Biochemist: The target is adenosylmethionine decarboxylase from Emiliania huxleyi.

Target sequence: MAGAVAVLSVISLAPSASRITLNKRSALAAHGSHVVLDFEGFAVEPAAAGRWTLATLEAAAAAHGATVVHSKLVLLGEDGTTPPGFTAAVLLDESHATAHCYSEHGWLAVDVFTCGAQADTLGFADAVRRKVEGYVPGVRCTQHASIDRFLHRELELEDMRATADPTRLKSC

Starting minibinder: MSREIIEELYEELDELMREAARLSFESDEVDKDVNEVVQIIIALIQALRSGETEGVEEGIREVRRMVRRIRREIRRSSR

Co-folded model of the target and the binder:
């Protein structure tokens, strides 16, 4: 269910090229990837968890060849105006990774966006998933979804190179 | 008092993660050791927040001893 929900965003597009974006083409790569992870059972003290999470995102980024240019942890609910939890954000050279914790529900939402042909977004996100699962025994990853960025542009350029079909030119 | 000790534990966690988090992606041994220390730190914070102070100073000394051991492990791994 969770993976299928993430791909619904492309179904409403034009009938030809957009359906291809859900299938991997061996000769083409997207200009970037966005991976989202949802966890349930993330029941830990939010200030310690937030510190751990930020450092983990920074380290995961470095382990996957990304350069951290800035990072921030914001603890939530300390003054009673928002529910308790945290937001951790890591800005990377042309990329980012973030996490948001909803402590009352035991939810952790993570997203990883990287670009460039050498970026391993899925490996980065999978490494974070494994760390979170090791950190909180019993935590469950309930959504693991990936969205290719600008894949339709690569398909459009390939179509223009391979053919002169006017109807395919309009599908962009 | 408890607030000051809790802040000290957050500082230990920050220092541990700064030093060891990256290598924990590359070494199962470092990963296991880091996780153990982190869980001890969290348990101490939770105990202090519930008003429990018995054994906390000993727990902090244990955390520091384990962190020093992890540092030696990291130095050996980076050679």

Structural biologist: All structures and binding outcomes here are computed, not measured.

Biochemist: What would you expect the binder change I42->W to do to binding?

Structural biologist: Probably weaken it greatly. In the starting design, our template, I42 on the second helix rests against target Y135. The mutant has no reliable docking position, perhaps because tryptophan is too bulky there.

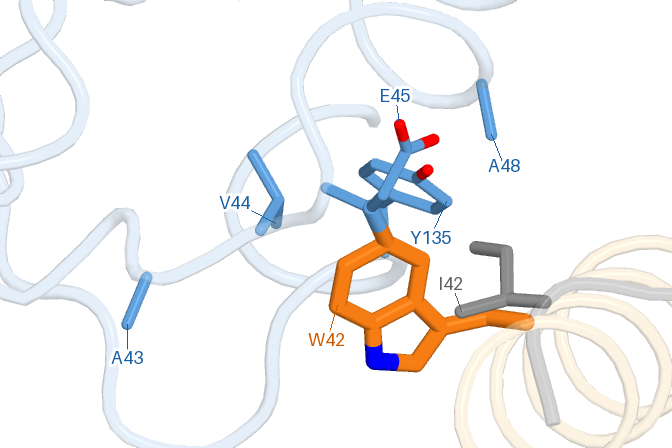
I42->W near target E45, A48 and Y135, with the old side chain gray, the new one orange and target residues blue. The close-ups each come from a single predicted structure, whose polar contacts are dashed; only those that persist from model to model count as bonds in the text.

Biochemist: Does F25->P outperform the template?

Structural biologist: No, it is predicted to do far worse. F25, on the first helix, covers target A59, A60, A63, A127 and K131. Proline likely leaves that largely nonpolar patch bare and distorts the helix, and no convincing complex emerges.

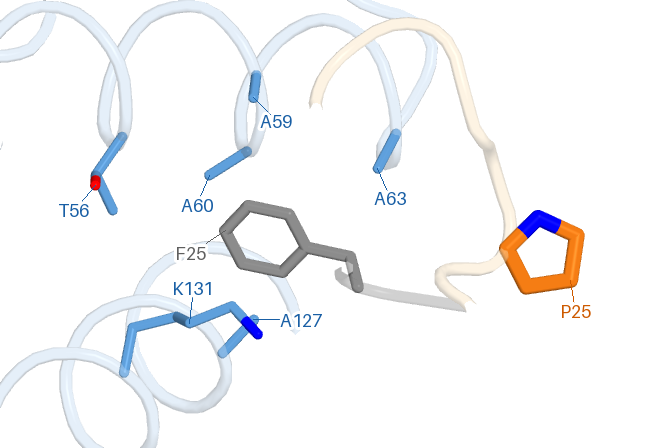
F25->P, laid onto the template's pose, near target A59, A60, A63 and K131.

Biochemist: Suppose someone swaps in Q39->N. Is that an upgrade?

Structural biologist: No, a predicted downgrade. Q39, on the second helix, hydrogen bonds to the backbone of target Y135. Asparagine keeps the amide but only grazes Y135, so reach seems to matter.

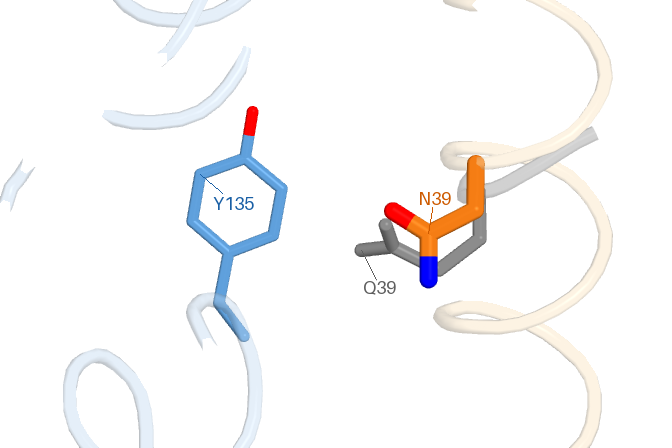
Q39->N beside target Y135.

Biochemist: What should S24->L with D31->N do?

Structural biologist: Probably weaken binding sharply. S24 hydrogen bonds to target K131 through both side chain and backbone, while D31 forms a salt bridge with it from the other helix. Without the hydroxyl and the charge, docking is uncertain, though I cannot separate their effects.

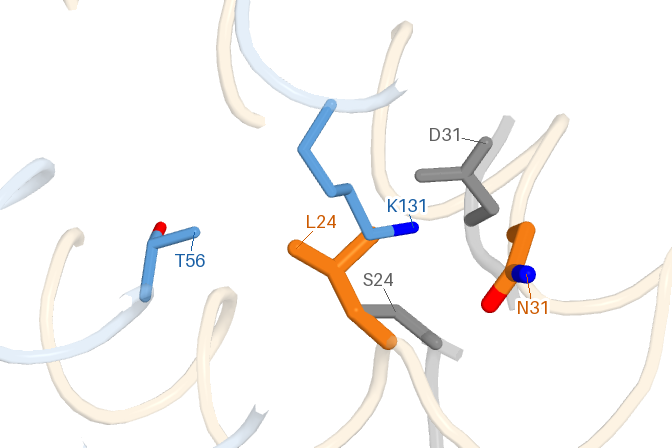
S24->L and D31->N, laid onto the template's pose, near target T56 and K131.

Biochemist: Is it fair to say D31->K beats the template?

Structural biologist: No, its predicted binding is far poorer. A positive charge replaces the salt bridge partner of target K131, and repulsion may be why no dependable pose appears.

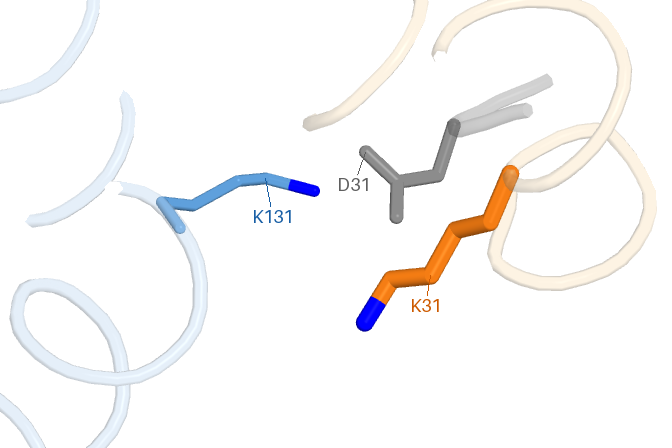
D31->K, laid onto the template's pose, beside target K131.

Biochemist: Would S24->D plus Q39->L be an upgrade?

Structural biologist: No, a large predicted downgrade, with no clear placement. Leucine cannot make Q39's hydrogen bond to target Y135, and aspartate, despite its charge, may fit poorly where serine meets target K131. Either could be responsible.

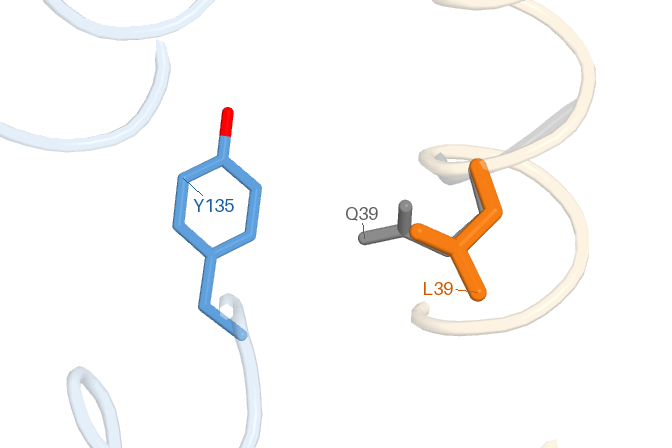
Q39->L, laid onto the template's pose, beside target Y135.

Biochemist: What do you expect from L13->F and F25->I together?

Structural biologist: Probably much weaker binding. L13, on the first helix, lies against target A48 and R51, where a ring might crowd. Isoleucine, branched near the backbone, might cover F25's patch badly. The mutant docks unconvincingly, and neither change is isolated.

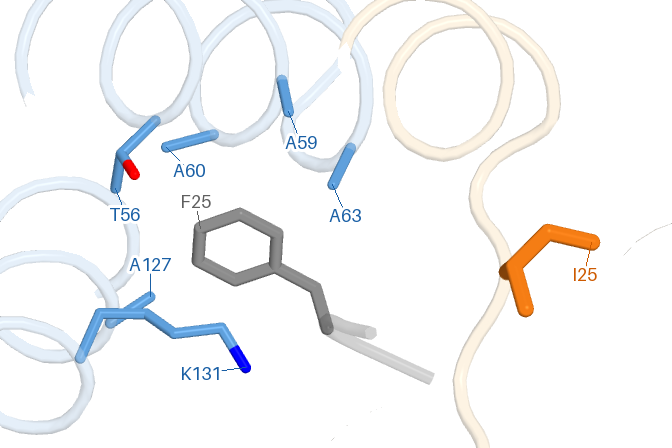
F25->I, laid onto the template's pose, near target A59, A60, A63 and K131.

Biochemist: Does Y10->F outdo the template?

Structural biologist: No, it is predicted to fall far short. This first-helix ring still contacts target A47, A48 and R51, but the hydrogen bond to target loop residue E45 goes with the hydroxyl. That bond appears important in this pose.

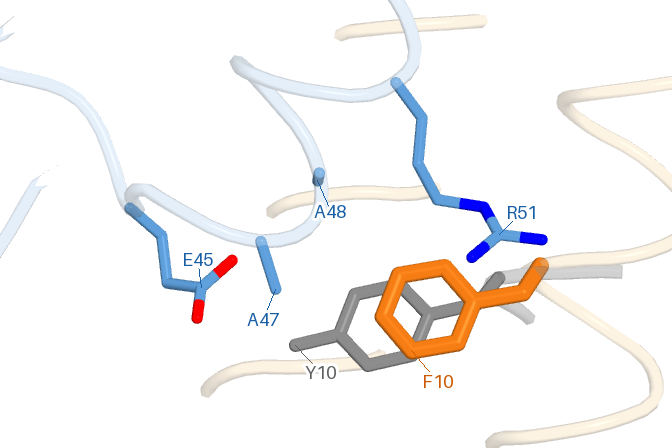
Y10->F among target E45, A47, A48 and R51.

Biochemist: Suppose we combine A21->G and Q39->E. An upgrade?

Structural biologist: No, a predicted downgrade. A21 only brushes target A55 and A59, and glycine, which can loosen helices, brushes just A59. Glutamate lacks Q39's hydrogen bond donor and loses target Y135. Binder R22 gains target A63, but Y10 loses its bond to target E45 and L13 leaves target R51.

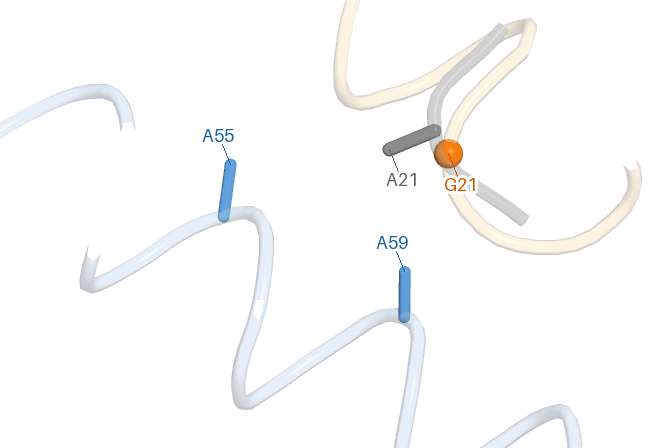
A21->G near target A55 and A59.

Biochemist: How should M17->G with F25->K affect binding?

Structural biologist: Probably weaken it severely. M17, on the first helix, lies across target W52 and A55. Glycine removes that side chain while lysine brings charge to F25's nonpolar patch. Either could explain the lack of a credible pose.

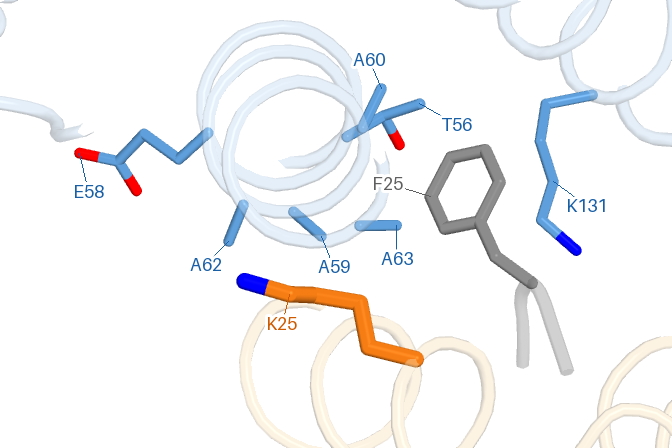
F25->K, laid onto the template's pose, near target A59, A60, A63 and K131.

Biochemist: Does I42->E outperform the template?

Structural biologist: Yes, it is predicted to bind better, and becomes the template. Isoleucine simply leans on target Y135, whereas glutamate hydrogen bonds to it and to the backbone of target E45, suggesting this site rewards an acceptor. Binder N35 also bonds to target G134's backbone, and A21 and F25 gain target A55 and T56. That seems to outweigh losing S24's backbone bond, F25's contact with target A63 and V38's with target W52.

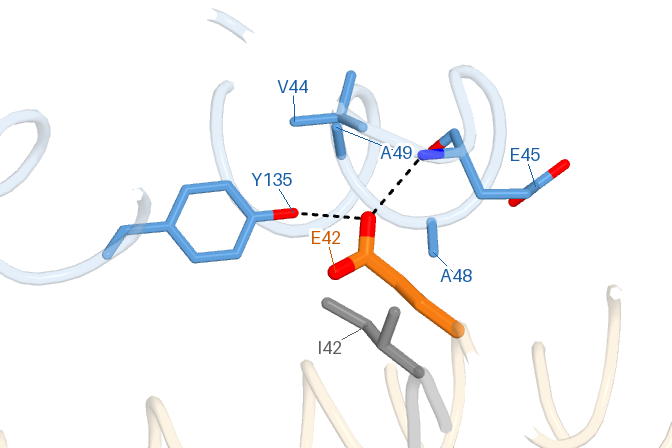
I42->E near target V44, E45, A48 and Y135.

Biochemist: Would L13->A with R49->D be an upgrade on that?

Structural biologist: No, more of a wash in the predictions. Alanine gives up target A48 and R51, and aspartate forfeits binder R49's salt bridge to target E45. The binder shifts, with Y10 leaving target E45, A47 and A48. Binder R18 gains a salt bridge to target E58, which may compensate.

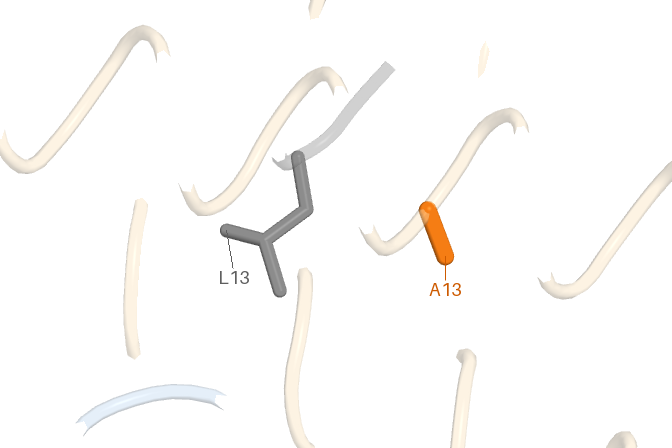
L13->A, with the old binder laid onto the new pose and no target residue close enough to draw.

Biochemist: What would you expect of F25->M with D31->N?

Structural biologist: Probably no real difference in binding. Methionine keeps target A59, A60 and K131 but lets go of T56 and A127. Asparagine trades the K131 salt bridge for a hydrogen bond, and binder N35 bonds to target W52. So position 31 can be neutral, at least in this combination.

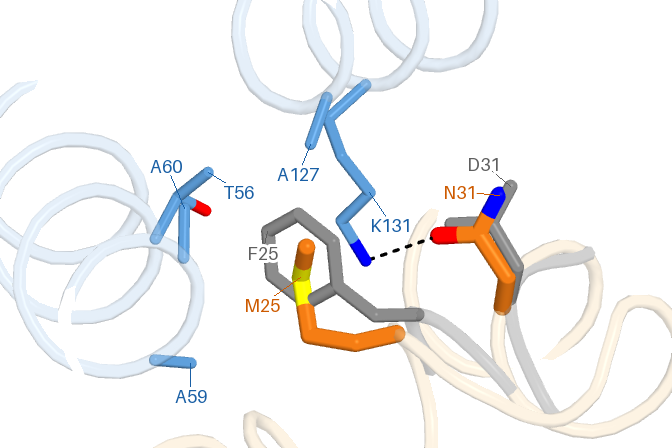
F25->M and D31->N near target A59, A60 and K131.

Biochemist: Is N35->T better than the template?

Structural biologist: No, predicted binding is on par. This second-helix position loses its hydrogen bond to target G134 and barely reaches Y135. Binder A21 and F25 lose target A55 and T56, but the S24, F25 and V38 contacts lost with I42->E return, perhaps balancing things.

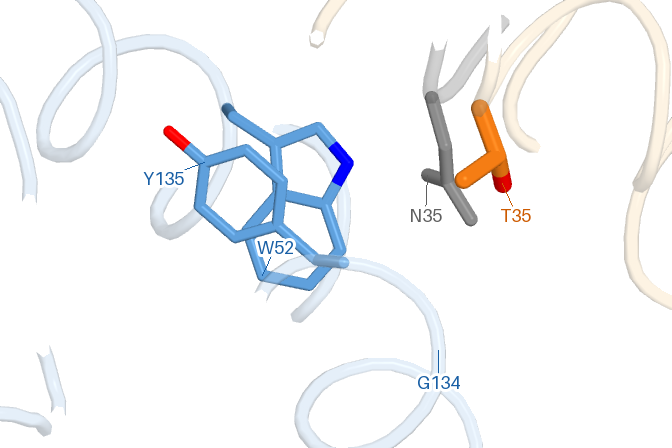
N35->T near target W52, G134 and Y135.

Biochemist: Suppose someone swaps in I5->E and Q46->I. An upgrade?

Structural biologist: Yes, a predicted upgrade, and both carry into the template. Position 5 makes no lasting target contact before or after. On the second helix, I46 settles against target E45, which glutamine does not steadily touch. The binder shifts, so R18 meets target A55 and forms a salt bridge with E58, while Y10 leaves target E45, A47 and A48. Its hydrogen bond seems dispensable in this pose. Neither change can take sole credit.

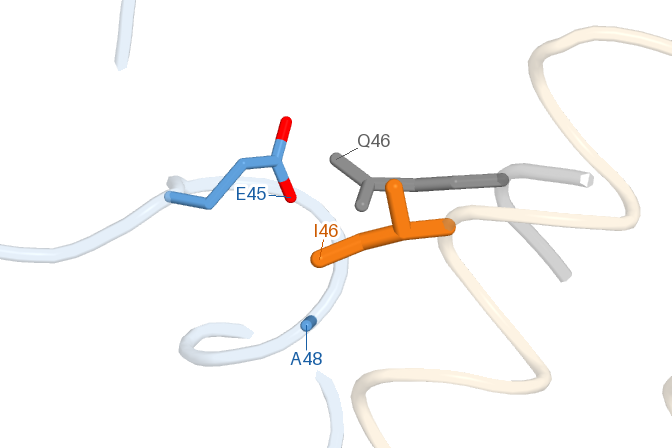
Q46->I near target E45 and A48, with the old binder laid onto the new pose.

Biochemist: What should D14->Q do to binding?

Structural biologist: Probably nothing much. D14, on the first helix, forms a salt bridge with target R51. Glutamine hydrogen bonds to R51's side chain and backbone instead, apparently a fair exchange, although binder D31 loses its bridge to target K131.

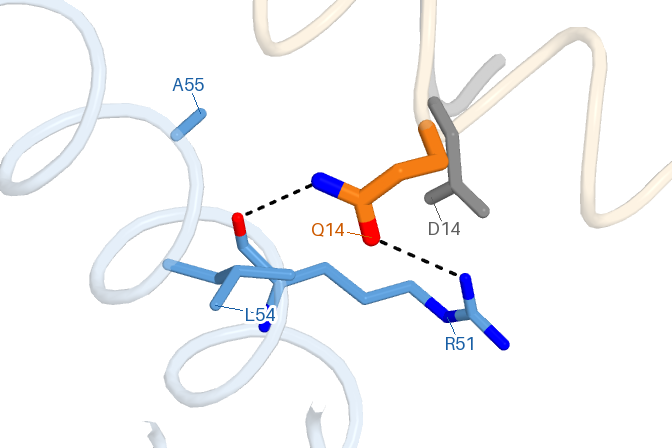
D14->Q near target R51, L54 and A55.

Biochemist: Does D28->L with R49->A beat the template?

Structural biologist: No, they are predicted to bind about equally. Binder loop position 28 just skims target K131 either way. Alanine loses R49's contact with target A47 and its salt bridge, now to target E78, suggesting that these contribute little.

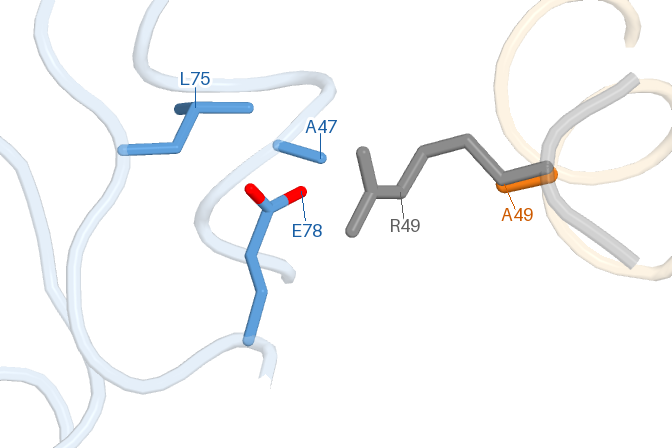
R49->A near target A47, L75 and E78.

Biochemist: Would F25->L be an upgrade?

Structural biologist: No, a predicted wash. Leucine retains target A59, A60 and K131 but drops T56, A63 and A127. Binder D28 gains a salt bridge to target R130, and R18 packs less against target E58. As with methionine, covering the patch's center seems sufficient.

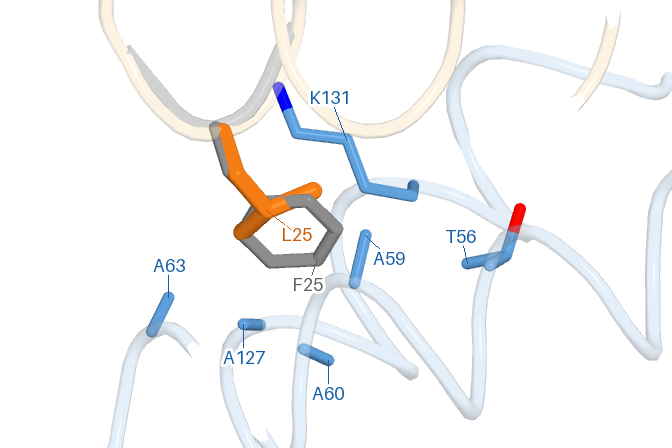
F25->L near target T56, A59, A60, A63, A127 and K131.

Biochemist: Which design is best overall?

Structural biologist: The one carrying I5->E, I42->E and Q46->I. It is predicted to bind far better than the starting design, with a confidently modelled interface.

Final sequence: MSREEIEELYEELDELMREAARLSFESDEVDKDVNEVVQIIEALIIALRSGETEGVEEGIREVRRMVRRIRREIRRSSR

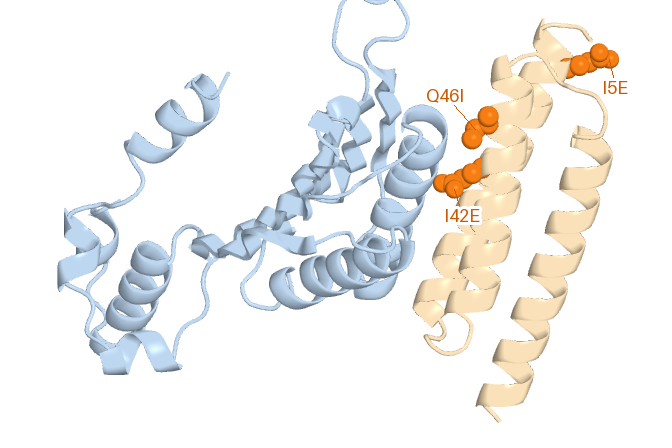
The final complex, with the target pale blue, the binder pale orange and side chains that differ from the start as orange spheres.

Biochemist: So what does this target want from a binder?

Structural biologist: The predictions favor nonpolar cover for its helical face: M17 over target W52 and A55, V38 against W52, and phenylalanine, leucine or perhaps methionine at binder position 25 over target A59 and A60. Around that, they favor polar partners: glutamate at 42 for target Y135, aspartate or glutamine at 14 for target R51, and S24 with aspartate or possibly asparagine at 31 for target K131. The best design also has R18 pairing with target E58 and I46 against target E45, while binder positions 28, 35 and 49 look tolerant.

They disfavor tryptophan at 42, proline at 25 and lysine at 31. In the starting pose, they also disfavor shortening Q39 or removing Y10's hydroxyl. Isoleucine or lysine at 25, glycine at 17 and replacements for S24 fare badly too, but only ever appear in pairs, so their individual costs remain uncertain.